Mutating a minibinder against endoribonuclease YbeY

Target, bacterial endoribonuclease YbeY: MKAGEPGLALAVQYAVAEPRLPRWRLRRWAGYALAGAAADGLIDFQAAELNVRLVGQAEGRRLNADFRGRDYATNVLTFEYGVDPLGTARGDIVICAPVLAREAREQKKSFVDHATHLTIHGVLHALGYDHIKVREAKRMEALETRILARMGIADPYLLAD

Starting binder: MPSRKPIDEMTMEEKLDLLEEILSNDGPISPEEREVARRAIKKVKEAREDGDPEYAIEKVKSLLFYLRFRDPELAREIERIFFGR

Backbone model:
């Protein structure tokens, strides 16, 4: 990690056990995402206070229904709360561990690589990145690729035959 | 002057004004909670100005998610104001 990286306060709640996602790993991934976002400069922040909650299928479905109006468990739900006057960005990230595991199997990816990508994706959304418009999506995807490359992870959408 | 009309007769703007009043009282509401809630109110107002009432509702729900463990009593009050019980 480079000097001048943003501060990070990370809380992790385990509503389900997932041994492949220990706190140190989630913290490392979030740290890389914050460093990449700070270098990109779109969001003006000094630090982030993030909460990650790992949930099972039933809670994931319930949260997606309650907060997004869709009656199925999705892989990641994000909630952005903005950057306060002191420069602290706040957000919550809900990761549905069984959905990530299913997706990794279906896409023939390692679980850890898939979870790395989706965690970084969730952190960027929690900071305020959006991918609704094409230009915003391209910027966010390019940033994700750079962060993953700095972690030694190949583009998860490129197939090595 | 009569006090506040029933919540189920309030417009969204009147509900946001009520929330601002609740946030302004000295109570157990922390400074962080006030800041997050004020930002949510701003985003709701912006969504309404943009003609996107569904996104406005989503922003109230994001505030409820923030509060669900941090301040369940405030979350219940916001839920009562914006969605009924």

All structures and outcomes here are computed, so every ranking reflects a predicted interface, not measured binding.

The first variant changes binder Lys61 to Leu and Leu64 to Phe, and ranks far worse than the starting design. Lys61 originally packs against target Phe67, which Leu64 only grazes. The variant has no reliable predicted pose, so extra hydrophobic bulk here does not help, though either mutation could be responsible.

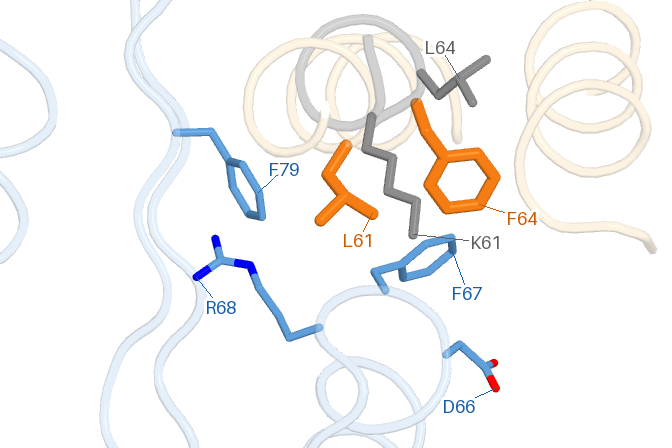
Lys61 to Leu and Leu64 to Phe near target Phe67, with old side chains gray, new ones orange and target residues blue. Each close-up shows one of several predicted models, with close polar atoms joined by dashes; the text counts only contacts that most of the models share.

Binder Phe65 to Ala with Arg68 to Lys also ranks far worse. Phe65 sits on the binder's third helix and packs against target Leu63, Phe67, Phe79, Asp92 and Val94, a largely hydrophobic patch spanning helix and strands. Arg68 lies near the like-charged target Arg53, and Lys keeps that charge. The pose becomes uncertain, plausibly because a methyl group cannot fill the space the ring leaves.

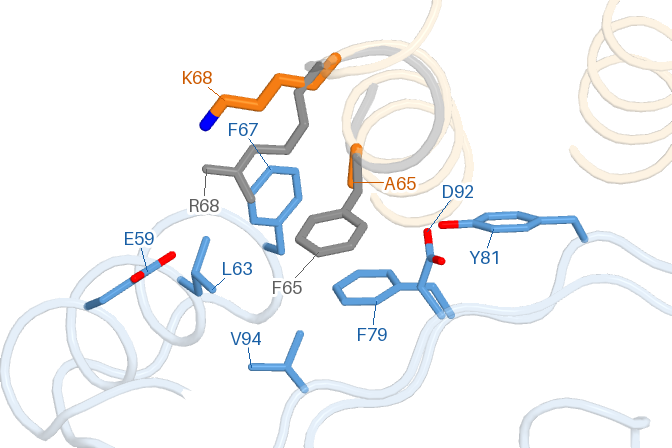
Phe65 to Ala and Arg68 to Lys, laid onto the earlier pose, with target Leu63, Phe67, Phe79 and Val94.

Mutating binder Val36 to Leu, Arg68 to Ala and Phe69 to Ala gives a far worse ranking. Val36, on the second helix, rests against target Tyr81, while Phe69 has no steady contact. Removing the positive charge near target Arg53 might seem useful, but no dependable pose emerges, and the mutations' effects cannot be separated.

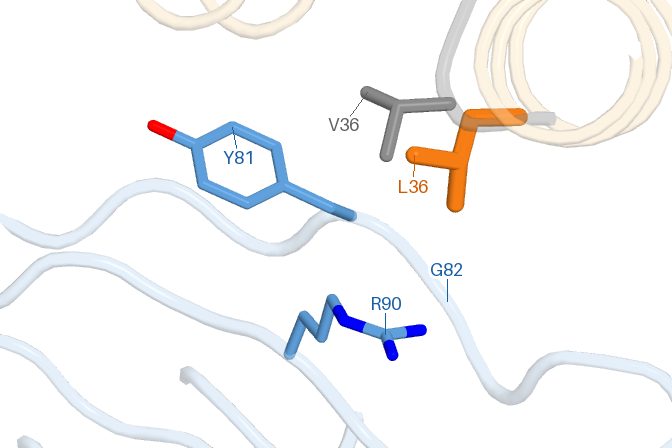
Val36 to Leu beside target Tyr81, Gly82 and Arg90.

With binder Asp52 to Glu and Tyr66 to Leu, the design ranks far worse. Asp52 is a loop residue without a steady target contact, whereas Tyr66 packs on target Tyr81. The model cannot place this variant confidently, and losing that aromatic pairing is the likelier cause.

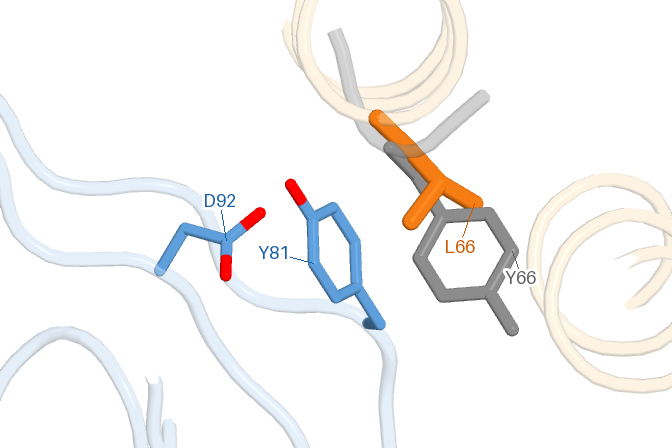
Tyr66 to Leu with target Tyr81 and Asp92.

Binder Ala40 to Ile ranks better and becomes the current lead. Ala40, on the second helix, makes no steady contact, but Ile reaches target Tyr81, probably giving its ring a larger nonpolar surface to lie against. Nearby, binder Val36 gains packing on target Arg90, and binder Arg39 gains packing on target Pro85 while losing its hydrogen bond to the Val83 backbone. Binder Lys59 picks up a hydrogen bond to the backbone of target Glu80.

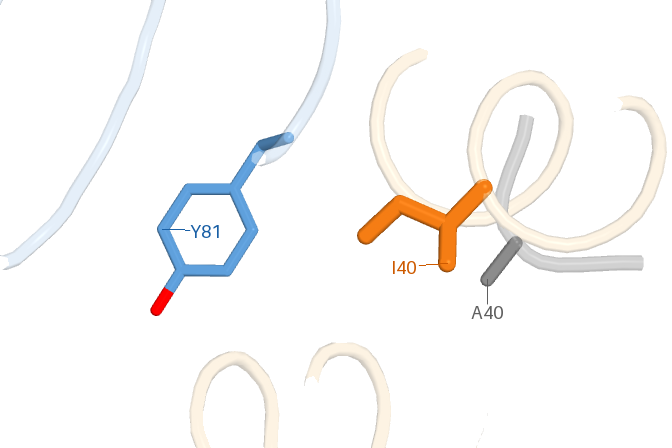
Ala40 to Ile beside target Tyr81.

Changing binder Asp52 to Val and Arg70 to Ser ranks far worse than the current lead. Neither original residue contacts the target steadily, yet the variant has no trustworthy pose. The contacts do not explain this result.

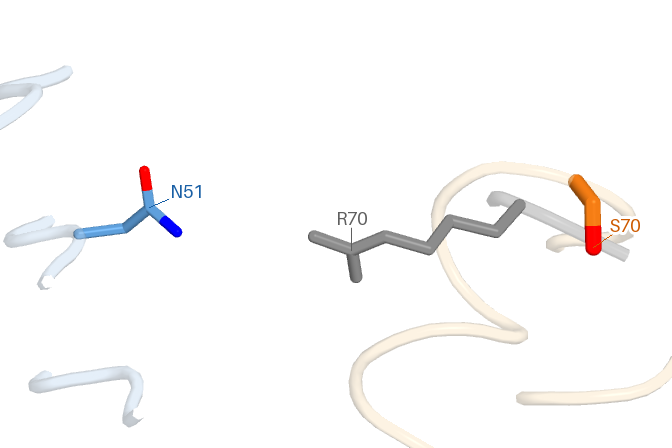
Arg70 to Ser, laid onto the earlier pose, with target Asn51.

The variant carrying binder Glu32 to Asp, Lys59 to Glu and Ser62 to Thr ranks worse. Glu32 forms a salt bridge with target Arg90, which the shorter Asp hardly reaches. Reversing the charge of binder Lys59 removes its salt bridge and hydrogen bond with target Glu80, while Thr62 packs on target Tyr81 as Ser did. Binder Arg70 gains a salt bridge to target Asp92, but that apparently does not offset these losses and the lost packing on target Arg90 and Pro85.

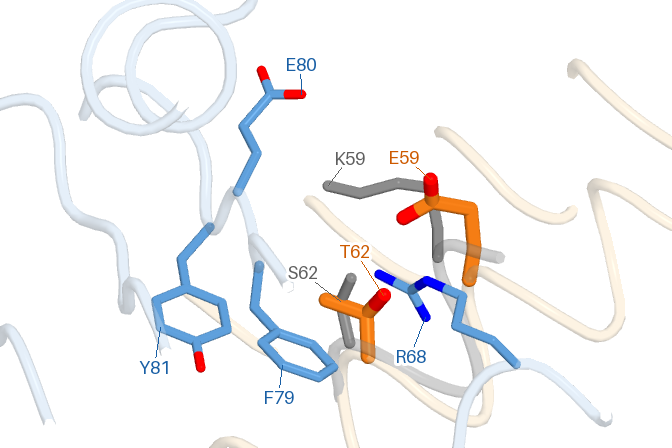
Ser62 to Thr and Lys59 to Glu near target Phe79, Glu80 and Tyr81.

Binder Lys43 to Leu, Tyr55 to Phe and Phe65 to Arg together rank far worse. Lys43 only brushes target Glu80 and Gly82, and Tyr55 only brushes Glu80, so suspicion falls on position 65. Arg would bring a charge into the mostly nonpolar patch, and even with target Asp92 nearby, no convincing pose is found.

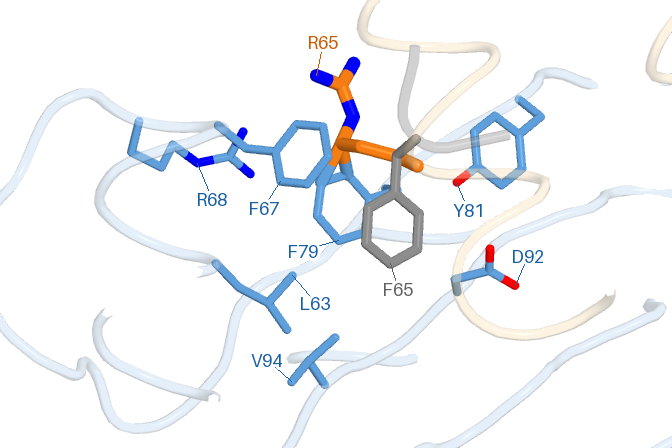
Phe65 to Arg with target Leu63, Phe67, Phe79, Asp92 and Val94.

Pairing binder Tyr55 to Phe with Tyr66 to Met ranks far worse too. Position 55 loses its faint contact with target Glu80. Met66 still packs on target Tyr81 and adds a backbone hydrogen bond to it, and binder Phe69 and Arg70 gain contacts with target Arg53 and Asp92, respectively. However, binder Glu32 loses its salt bridge to target Arg90, and binder Lys59 its hydrogen bond to target Glu80. New contacts alone do not guarantee a better prediction.

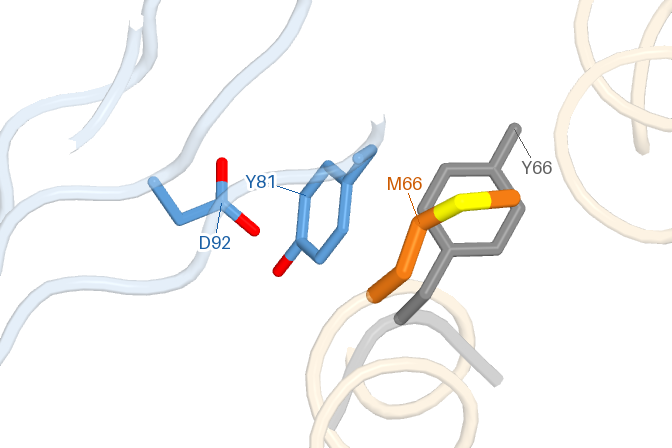
Tyr66 to Met near target Tyr81 and Asp92.

For binder Glu58 to Leu with Phe65 to Asp, the ranking is far worse. The first mutation removes the acid that pairs with target Arg68. The second puts a small carboxylate where the ring meets hydrophobic residues, close to the like-charged target Asp92. Either could account for the absence of a reliable pose.

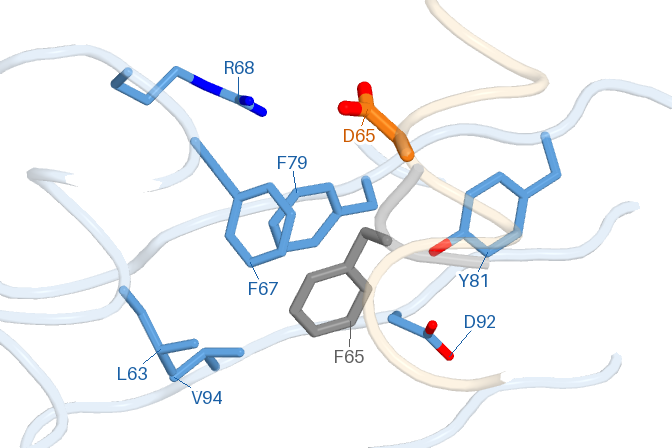
Phe65 to Asp with target Leu63, Phe67, Arg68, Phe79 and Asp92.

Binder Glu32 to Arg with Phe69 to Tyr ranks better, and both mutations carry into the current lead. Glu32 pairs with target Arg90 but sits close to the acidic Glu49. Arg reverses this arrangement, forming a salt bridge with Glu49 while lying near Arg90. Where Phe69 has no steady contact, Tyr packs on target Arg53 and hydrogen bonds to target Glu59, presumably through its added hydroxyl. Binder Arg68 also settles against target Leu63 and Phe67 and forms a salt bridge with Asp66. Neither mutation can be credited alone.

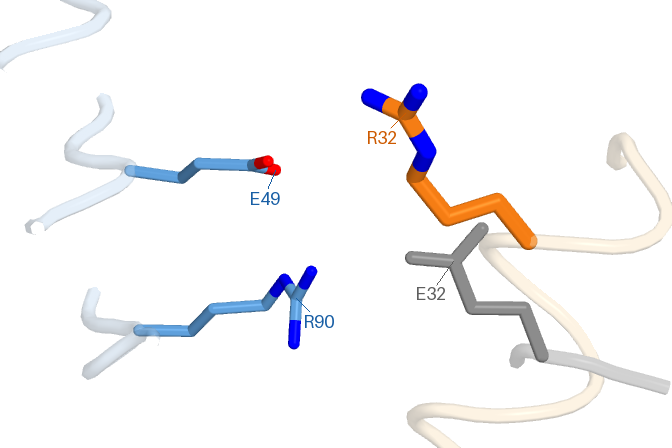
Glu32 to Arg with target Glu49 and Arg90.

Mutating binder Leu64 to Met, Phe65 to Met and Arg68 to Gln ranks worse. Position 64 keeps its packing on target Phe67. Met65 holds target Phe67 and Phe79 but lets go of Leu63, Asp92 and Val94, suggesting that a flexible chain covers this patch less well than a ring. Neutral Gln68 loses the salt bridge to target Asp66 and the packing on Leu63, and scarcely meets Phe67.

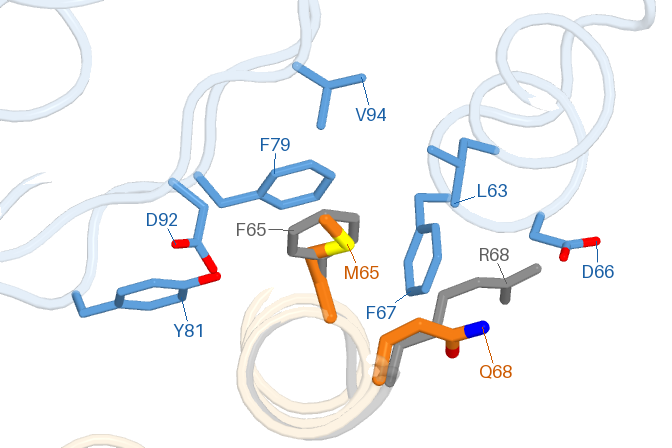
Phe65 to Met and Arg68 to Gln with target Leu63, Asp66, Phe67 and Phe79.

On its own, binder Tyr66 to Met ranks far worse. Both side chains pack on target Tyr81, and binder Val36 even gains a contact there, so the contacts do not explain the drop. Together with the earlier Leu and Met variants, this suggests that the shape or hydroxyl of Tyr matters beyond simple hydrophobicity.

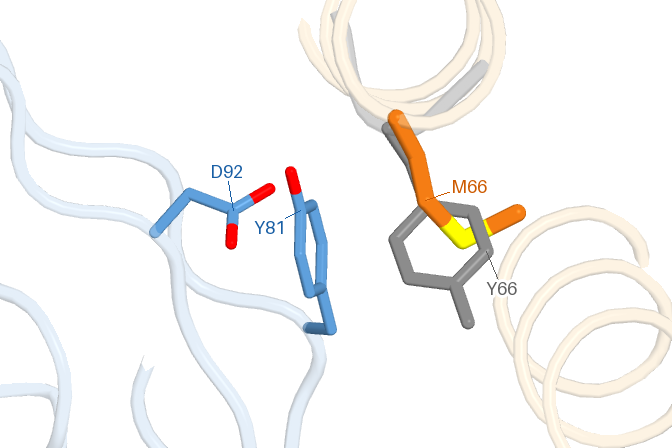
Tyr66 to Met alongside target Tyr81 and Asp92.

A far worse ranking follows from binder Arg39 to Glu. Arg39 lies against target Asp84 and Pro85, where a strand runs into a loop, whereas Glu leaves Asp84 and only skims Pro85. The shorter side chain offers less packing, and its negative charge is probably unwelcome beside Asp84.

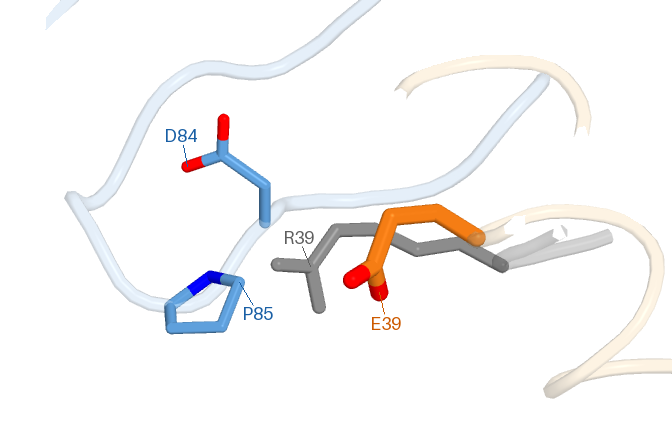
Arg39 to Glu near target Asp84 and Pro85.

Binder Arg70 to His ranks far worse as well. In the current lead, Arg70 forms a salt bridge with target Asp92. His is shorter and mostly uncharged, and the variant has no well-defined pose, which suggests that reach and charge matter here. The earlier Ser variant is consistent with a need for Arg, although the bridge was not steady then.

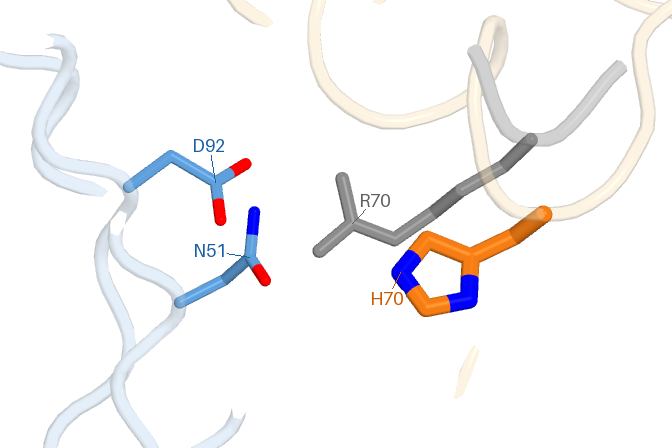
Arg70 to His with target Asn51 and Asp92.

Combining binder Arg39 to Phe and Ser62 to Asn ranks better, and this becomes the current lead. Position 39 shifts from target Asp84 and Pro85 to lie along Gly82, Val83 and Asp84, where glycine's lack of a side chain may leave room for a flat ring. Positive charge therefore seems dispensable here. Asn62 keeps Ser's packing on target Tyr81, adds Phe79, and hydrogen bonds to the Glu80 backbone, while binder Lys59 loses its bond to that backbone. The gain may come from either mutation or both.

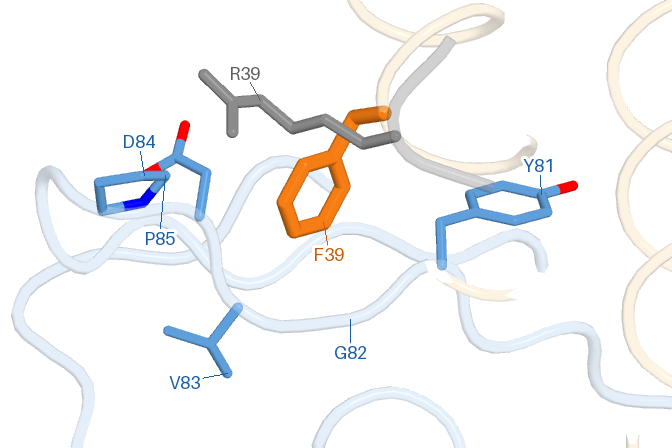
Arg39 to Phe along target Gly82, Val83, Asp84 and Pro85.

With binder Lys43 to Gln, Arg48 to Asp and Ala75 to Tyr, the design ranks better, and all three are kept. Lys43 makes only glancing contact with target Tyr81, whereas the Gln amide hydrogen bonds to its backbone. Position 48 has no steady contact before or after, and Tyr75, on the fourth helix, lightly touches target Asp66 and Phe67, which Ala does not. Binder Asn62 loses its packing on target Phe79, and binder Arg68 now sits near the like-charged target Arg62. The new hydrogen bond is a plausible source of the gain, but it is not tested alone.

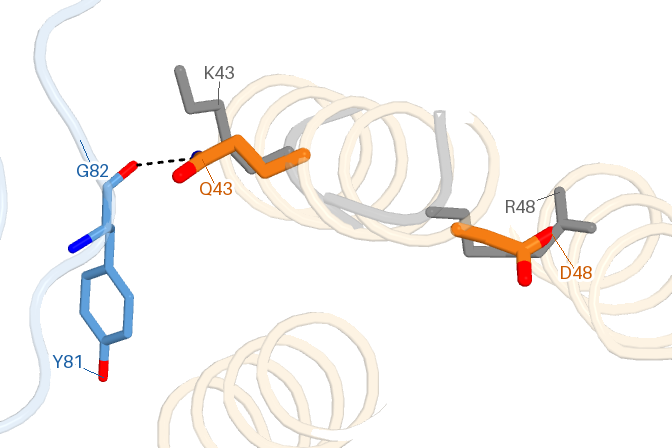
Lys43 to Gln and Arg48 to Asp, with target Tyr81 and Gly82.

Binder Arg4 to Tyr with Ile81 to Val ranks worse. Neither the loop position 4 nor position 81 on the fourth helix contacts the target steadily, before or after. The contacts offer no explanation, though an effect on the binder's own fold is possible.

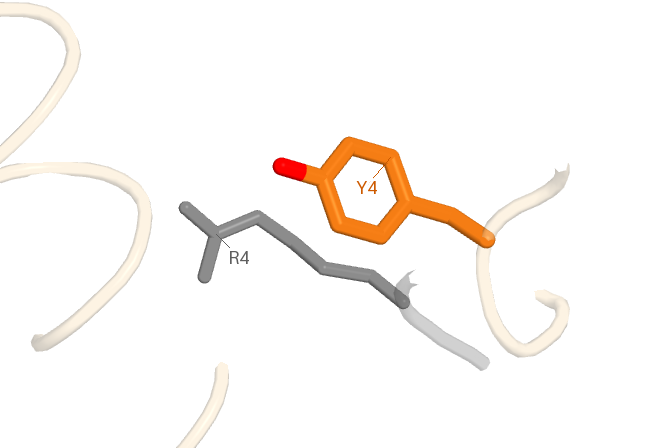
Arg4 to Tyr, with the old binder laid onto the new pose and no target residue close enough to draw.

The best design overall carries Glu32 to Arg, Arg39 to Phe, Ala40 to Ile, Lys43 to Gln, Arg48 to Asp, Ser62 to Asn, Phe69 to Tyr and Ala75 to Tyr. It ranks far better than the start, and its predicted interface is confident.

Final binder: MPSRKPIDEMTMEEKLDLLEEILSNDGPISPREREVARFIIKQVKEADEDGDPEYAIEKVKNLLFYLRYRDPELYREIERIFFGR

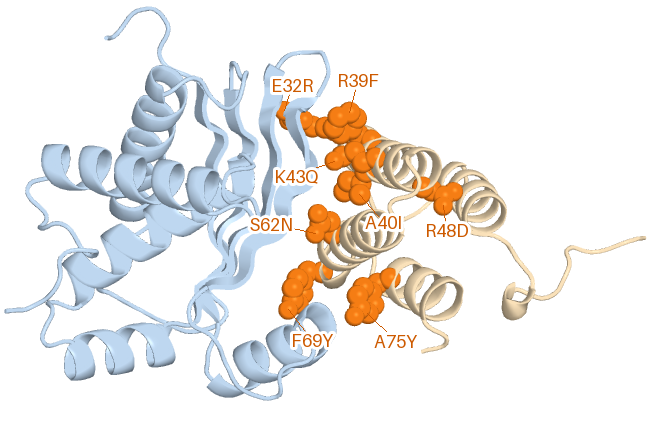
The whole final complex, with the target pale blue, the binder pale orange and the side chains that differ from the start as orange spheres.

The predictions favor a binder whose second and third helices cover two neighboring surfaces of YbeY. The hydrophobic patch of target Leu63, Phe67, Phe79 and Val94 suits Phe at binder position 65, with Leu64 alongside. Target Tyr81 suits Ile40 and Tyr66, and the strand beyond it accepts Phe39. Amide side chains at binder positions 43 and 62 hydrogen bond to that strand's backbone. Around this core, the predictions favor long polar side chains on the binder: Arg32 for target Glu49, Arg68 for target Asp66, Arg70 for target Asp92, and Tyr69 for target Arg53 and Glu59. Single mutations directly support Ile40, Tyr66 and Arg70, while most other preferences are inferred from combinations. The predictions argue against small, charged or flexible replacements for binder Phe65, aliphatic replacements for Tyr66, an acid at position 39, and shortening Arg70.